The target is the arsenic resistance transcriptional regulator ArsR1 from Pseudomonas putida.

Its sequence: MAVRAFPGGHMREILTPPIVFKCLADDTRARMTLLIAREGELCVCELTHALELSQPKISRHLAQLREAGILMDRRKGQWVYYRLHPEVPQWVDAMLKGVVDANQEWLSPDALRLAEMGERPQSPVACA

Our starting minibinder: NDEISPEIEAEIERAARDVKETGSLDRAVEVYRKVKKSPSNNILAYELVDVMTDEELDALFAQ

A model of the two together, with the target as the first chain:
Amino acid sequence: MAVRAFPGGHMREILTPPIVFKCLADDTRARMTLLIAREGELCVCELTHALELSQPKISRHLAQLREAGILMDRRKGQWVYYRLHPEVPQWVDAMLKGVVDANQEWLSPDALRLAEMGERPQSPVACA
Amino acid sequence: NDEISPEIEAEIERAARDVKETGSLDRAVEVYRKVKKSPSNNILAYELVDVMTDEELDALFAQ
Repeated sequence: MAVRAFPGGHMREILTPPIVFKCLADDTRARMTLLIAREGELCVCELTHALELSQPKISRHLAQLREAGILMDRRKGQWVYYRLHPEVPQWVDAMLKGVVDANQEWLSPDALRLAEMGERPQSPVACA
Repeated sequence: NDEISPEIEAEIERAARDVKETGSLDRAVEVYRKVKKSPSNNILAYELVDVMTDEELDALFAQ
């Protein structure tokens, strides 16, 4: 049987603290996850700009976060957007919000580059 | 109205399928040349990340 492209059709991995901490122990994955938690939803092009990394590197890290169940993607037209997976355990969501709140200065360079981005993709879902 | 061209989308899907089923990167290279300066390249990366090695993907997007 071919491996399914999405996890929803069979048993999901449970997000335990070691799994979450191991996945987020990478500088890039930590920064992108915290930026997404802060912004709600970001696309690949916004992340490549904010983090100053190449698209394949950004796409690779996002795929790892998706496979872990931390992020969920959605596609709209020619853009792929990522958000915190709505099924993450509440402790994960609370932890990420707490880390964002406590580390705004650490994220500031990335958030500033994102805010200065001139051509952000238009999302059918309103960006608030 | 930021829709991907149906022709380009089909080419991306075929390229990813070829890599998965045969290991051939030929179609991925051809599609990349068409989309490298277009927002559609993010869809190409999205489809290829699960079927290419890190080295293959980096080499493709460095062209």

All the structures and binding effects we discuss are predicted by computation; none has been measured.

The first candidate carries E9D, in the binder's first helix, where E9 forms a salt bridge with the target's R75. Predicted binding is improved. Aspartate keeps that bridge with a side chain one carbon shorter, so the contacts offer no clear reason for the gain. This design becomes the incumbent, the best so far, on which we build.

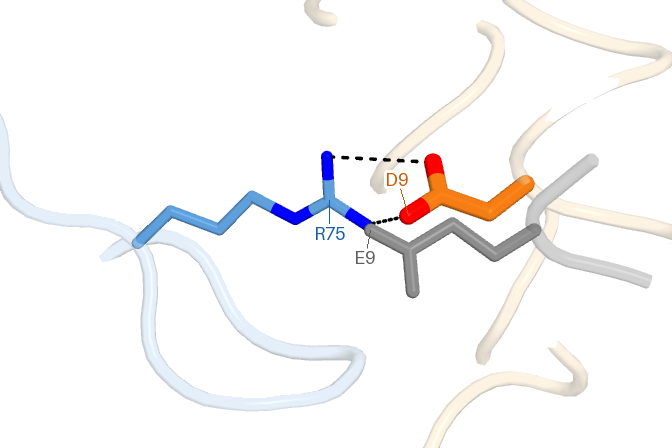
E9D beside target R75, with the old side chain in gray, the new one in orange and the target in blue. These views use one predicted model apiece and draw its polar contacts as dashes; the text follows the consensus of the predictions, so the two can differ.

Next comes P39H/F61M. In helix 3, P39 rests against the target's Q78, W79 and A128; in helix 4, F61 lies on target P56. The pair is predicted to weaken binding greatly. No reliable pose emerges, so we cannot read the new contacts. Either ring may supply a fit that its replacement lacks.

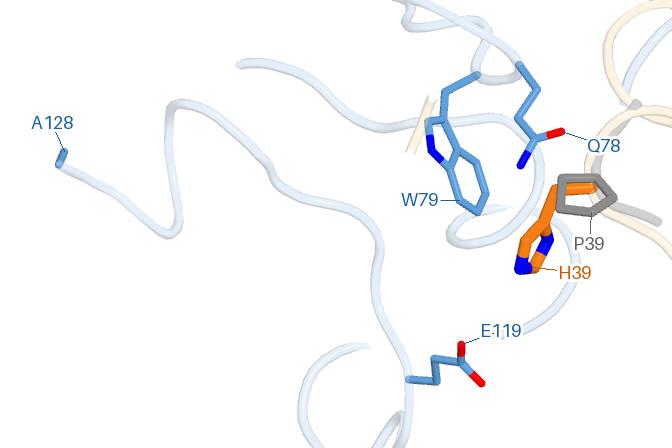
P39H with target residues Q78, W79, E119 and A128.

Now consider A45V/Y46W/V49I, all along helix 3. A45 only grazes the target's Q55 and S59, Y46 hydrogen-bonds to its D73 and touches its V80, and V49 meets its R60 and A63. Predicted binding is sharply reduced, and the binder's placement becomes uncertain. All three side chains grow, so their combined bulk may crowd this face.

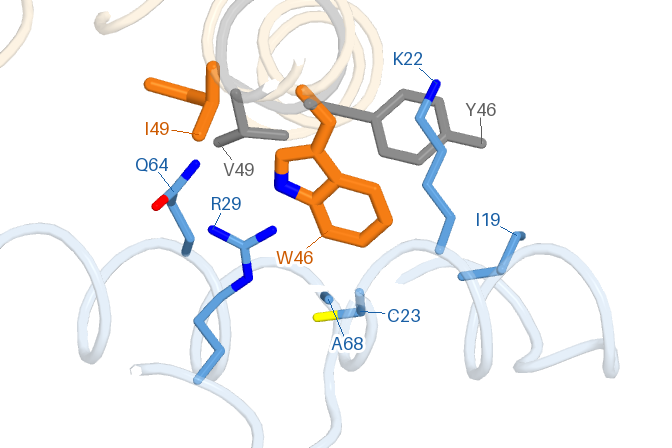
Y46W and V49I, with the old binder overlaid on the new pose, near target I19, K22, C23, R29, Q64 and A68.

D2Y/L57Y puts a tyrosine toward each end of the binder. D2 makes a backbone hydrogen bond with target Q78 and both touches and hydrogen-bonds to target W79, while L57 in helix 4 sits against target P56. This candidate is predicted to diminish binding severely. The rings may be too large for these sites, but we have no trustworthy pose to check.

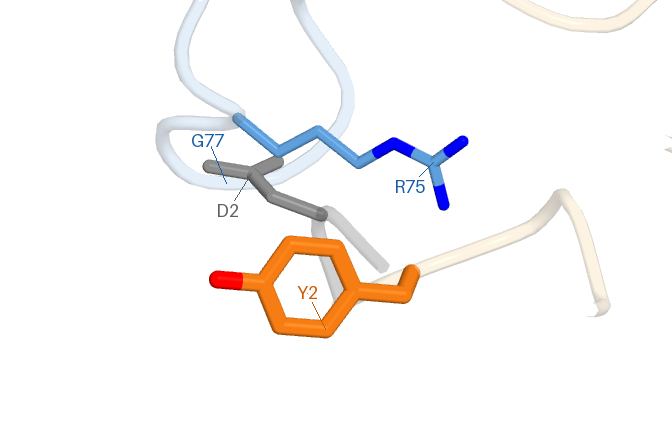
D2Y near target R75 and G77, with the old binder superimposed on the new pose.

What about P39L alone, replacing the proline that touches target Q78, W79 and A128? Predicted binding is probably reduced. Leucine still reaches Q78 and W79 but loses A128, and the binder's D2 lets go of W79 as its N1 moves in. Proline may help seat the start of helix 3, and it stays.

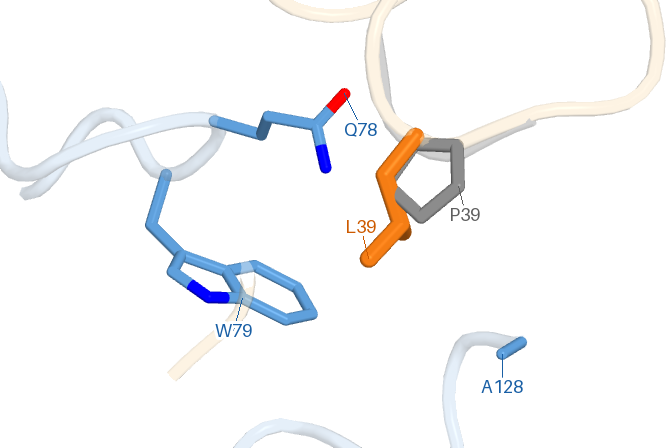
P39L beside target Q78, W79 and A128.

We turn to N42Y/Y46R, further along helix 3. N42 leans on target W79, and Y46 contacts target D73 and V80. Together they are predicted to strengthen binding. Y42 spreads across the target's V44, C45, Q55 and W79 and hydrogen-bonds to its C127 backbone. R46 turns the hydrogen bond with D73 into a salt bridge, although it also lies against the target's positively charged R66. Broader packing, charge pairing or both could be responsible. Both mutations join D9 in the incumbent.

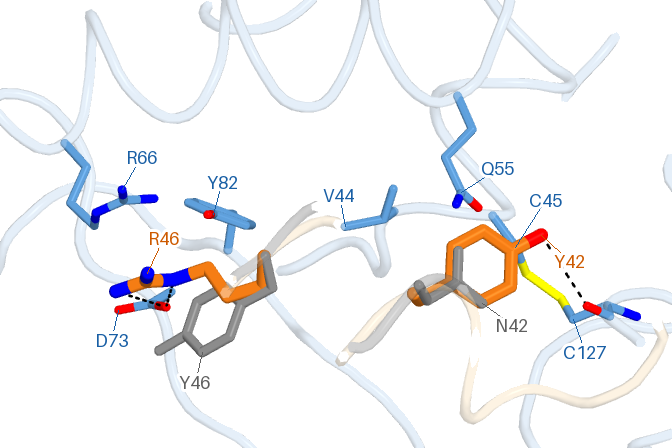
N42Y/Y46R among target V44, C45, Q55, R66, D73, Y82 and C127.

D9K/V49D changes the charge at two sites. D9 pairs with target R75, and V49 nestles against target S59, R60 and A63. Here predicted binding is greatly reduced, with no dependable pose. Lysine would face another positive charge, and aspartate would have to shed water to occupy valine's place; either could be costly.

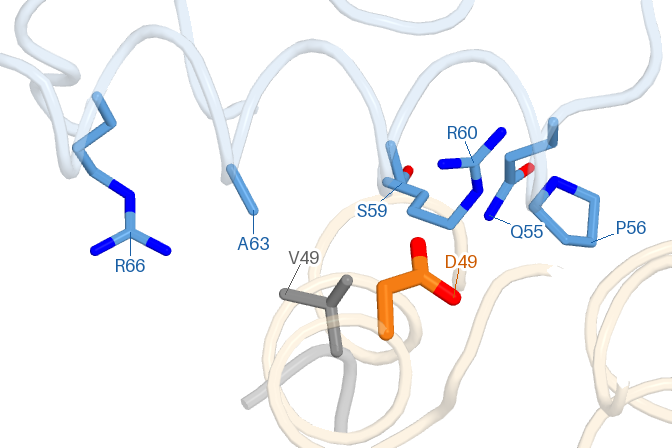
V49D with target Q55, P56, S59, R60, A63 and R66.

Take Y42N/V49I, which removes the tyrosine spanning target V44, C45, Q55, W79 and C127 and enlarges the valine beside target S59, R60 and A63. Predicted binding is essentially unchanged, so the incumbent stands. N42 touches V44 and hydrogen-bonds to Q55, I49 keeps valine's partners, and the binder's P39 picks up target P124 and C127. The tyrosine's broad footprint appears dispensable, at least in this combination.

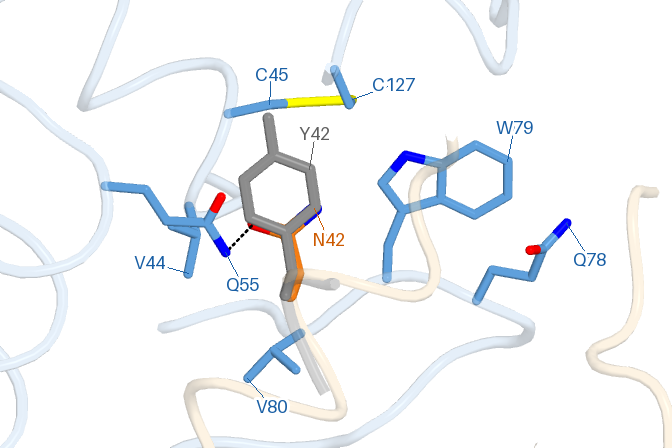
Y42N among target V44, C45, Q55, Q78, W79, V80 and C127.

Y42V/R46E replaces that same tyrosine along with the arginine that pairs with target D73 and lies beside target R66. The combination is predicted to weaken binding drastically. We get no convincing pose, but repulsion between glutamate and D73 is a plausible cause, and valine may contribute too.

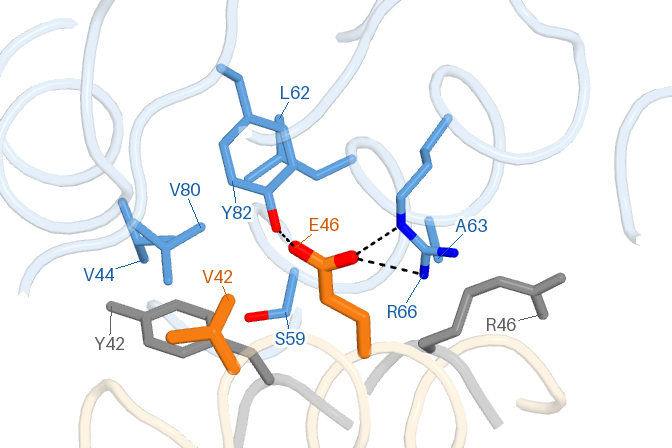
Y42V/R46E, with the old binder overlaid on the new pose, near target V44, S59, L62, A63, R66, V80 and Y82.

Over in helix 4, we have D54Q/D58V. D54 forms a salt bridge with target R60, while D58 just brushes target P56. Predicted binding is reduced by a wide margin, and the complex cannot be modelled with confidence. Removing both acids probably leaves R60 without a nearby countercharge.

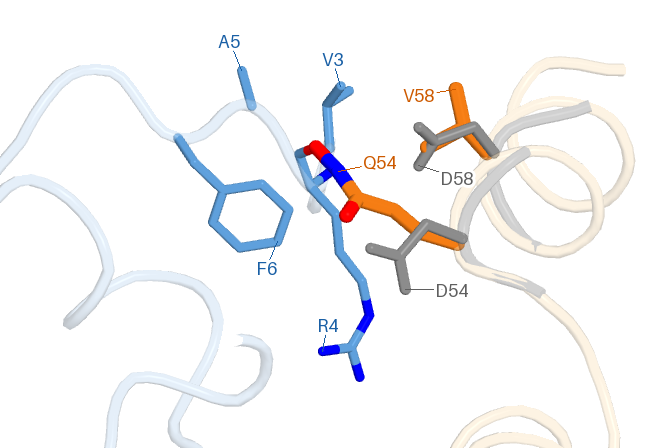
D54Q/D58V near target V3, R4, A5 and F6, with the old binder superimposed on the new pose.

Back in helix 3, S40L replaces a serine that hydrogen-bonds to target Q78. This leaves predicted binding about the same. Leucine lies against Q78, and the binder's E3 and I4 gain contacts nearby, but its N41 loses its hydrogen bonding to target Q55. The gains and losses may cancel, and we keep serine.

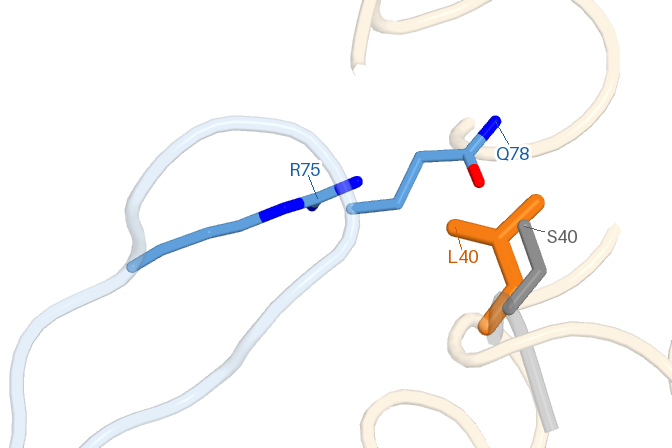
S40L beside target R75 and Q78.

Our next candidate is Y42L/R46Y. Recall that Y42 covers the target patch around V44 and bonds to the C127 backbone, while R46 pairs with target D73. These mutations are predicted to diminish binding greatly. Leucine retains much of the packing but loses target C45 and the hydrogen bond. Y46 hydrogen-bonds to D73 without a charge, and the binder's V49 loses target S59 and A63. Since position 42 has done without tyrosine before, the missing salt bridge is a reasonable suspect, though leucine could share the blame.

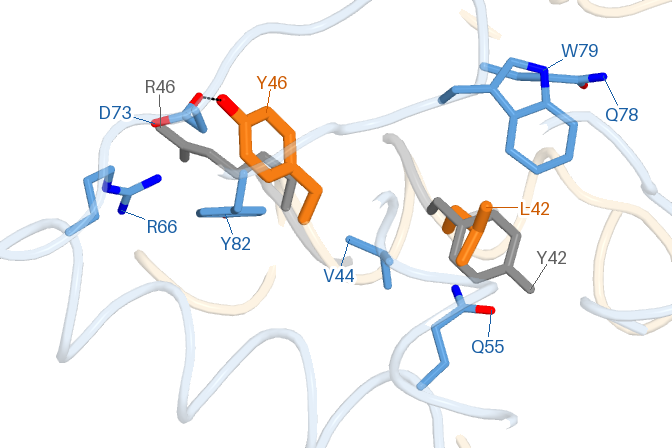
Y42L/R46Y with target V44, Q55, R66, D73, Q78, W79 and Y82.

D9E/Y42N restores two starting residues, in place of the aspartate paired with target R75 and the tyrosine reaching from target V44 to C127. Predicted binding is reduced. E9 keeps the salt bridge, and N42 touches target V44 and W79 and hydrogen-bonds to the backbone of target Q78 and V80. Elsewhere, the binder's V49 loses target S59 and its F61 loses target Q55, so looser packing may be the cause.

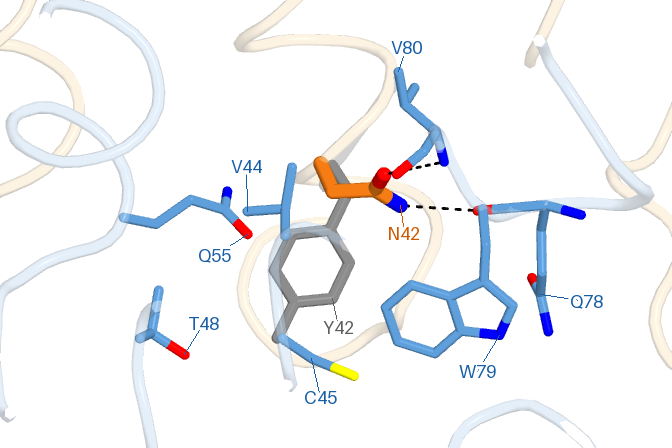
Y42N beside target V44, C45, T48, Q55, Q78, W79 and V80.

D9E/Y42N/A45V makes those same two mutations, opposite target R75 and the V44 patch, and also replaces the alanine resting on target Q55. Predicted binding is slightly improved, and all three enter the incumbent. E9 still pairs with R75, N42 makes only glancing contacts, and V45 merely skims target Q55 and S59. A45V is the sole difference from the previous candidate, so it earns the credit in this background, although its sparse contacts do not explain why.

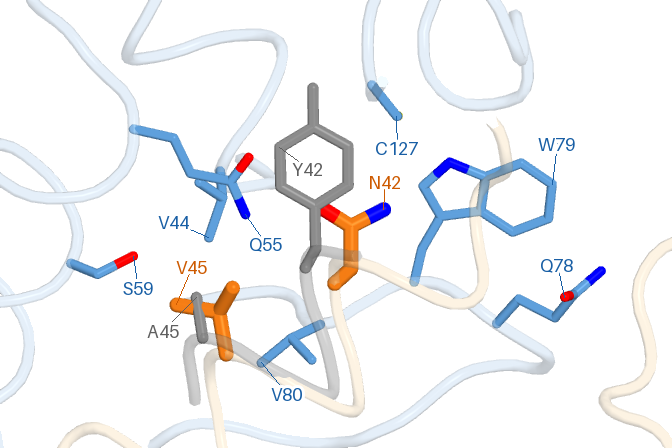
Y42N and A45V among target V44, Q55, S59, Q78, W79, V80 and C127.

Now take R46Y/A62E. R46 bridges to target D73 and lies against target R66 and V80, while A62 in helix 4 has no consistent partner on the target. The pair is predicted to weaken binding. Y46 touches V80 and hydrogen-bonds to D73, and E62 finds no lasting contact either. Suspicion again falls on the lost salt bridge, though we cannot exclude an effect of the added acid.

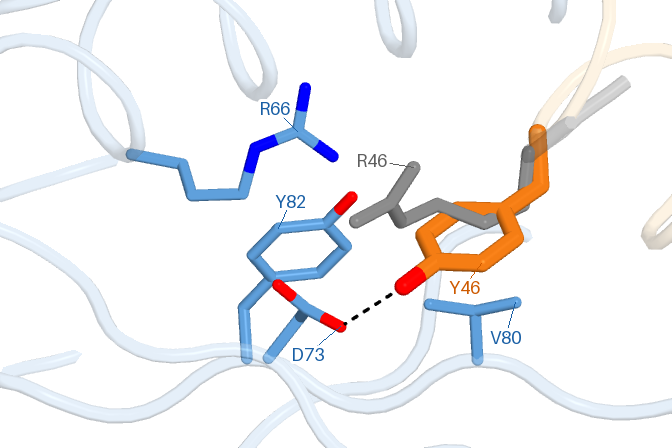
R46Y with target R66, D73, V80 and Y82.

The best design overall is therefore the one produced by D9E/Y42N/A45V. With positions 9 and 42 back to their original residues, it differs from the start only by A45V/Y46R. Its predicted binding is greatly improved over the starting design, and its interface is modelled with moderate confidence.

Its sequence: NDEISPEIEAEIERAARDVKETGSLDRAVEVYRKVKKSPSNNILVRELVDVMTDEELDALFAQ

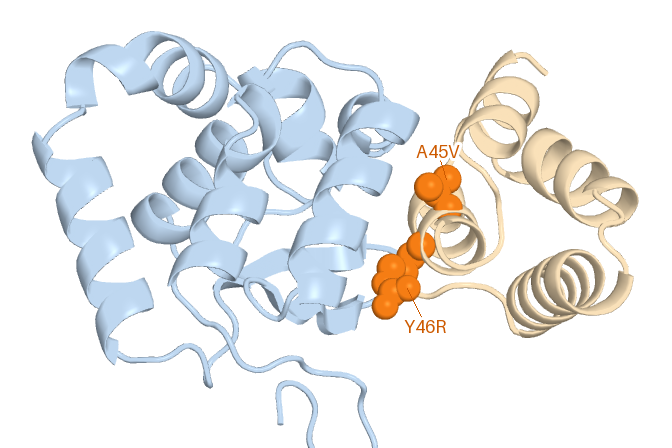
The final complex, with the target in pale blue, the binder in pale orange and the A45V/Y46R side chains as orange spheres.

So what does ArsR1 want from a binder? The predictions favor an interface centered on helix 3, with arginine at 46 to pair with target D73 and valine at 45 near target Q55 and S59. They probably favor proline at 39 against target Q78 and W79, and they accept valine or, in one combination, isoleucine at 49 beside target A63. Position 42 can be asparagine or tyrosine depending on its neighbors, and position 40 tolerates serine or leucine.

Around that helix, the favored designs answer the target's arginines with acids: binder position 9 for R75, D50 for R66, and D54 and D58 for R60. They also keep the binder's nonpolar L57 and F61 on target P56, and its D2 alongside target Q78 and W79. The predictions argue against reversing the charge at 9 or 46, putting an acid at 49, stripping the acids from 54 and 58, or introducing large rings at 2 and 57 or tryptophan at 46. Each of those warnings comes from mutations made in combination, so it applies most firmly to the combination tried.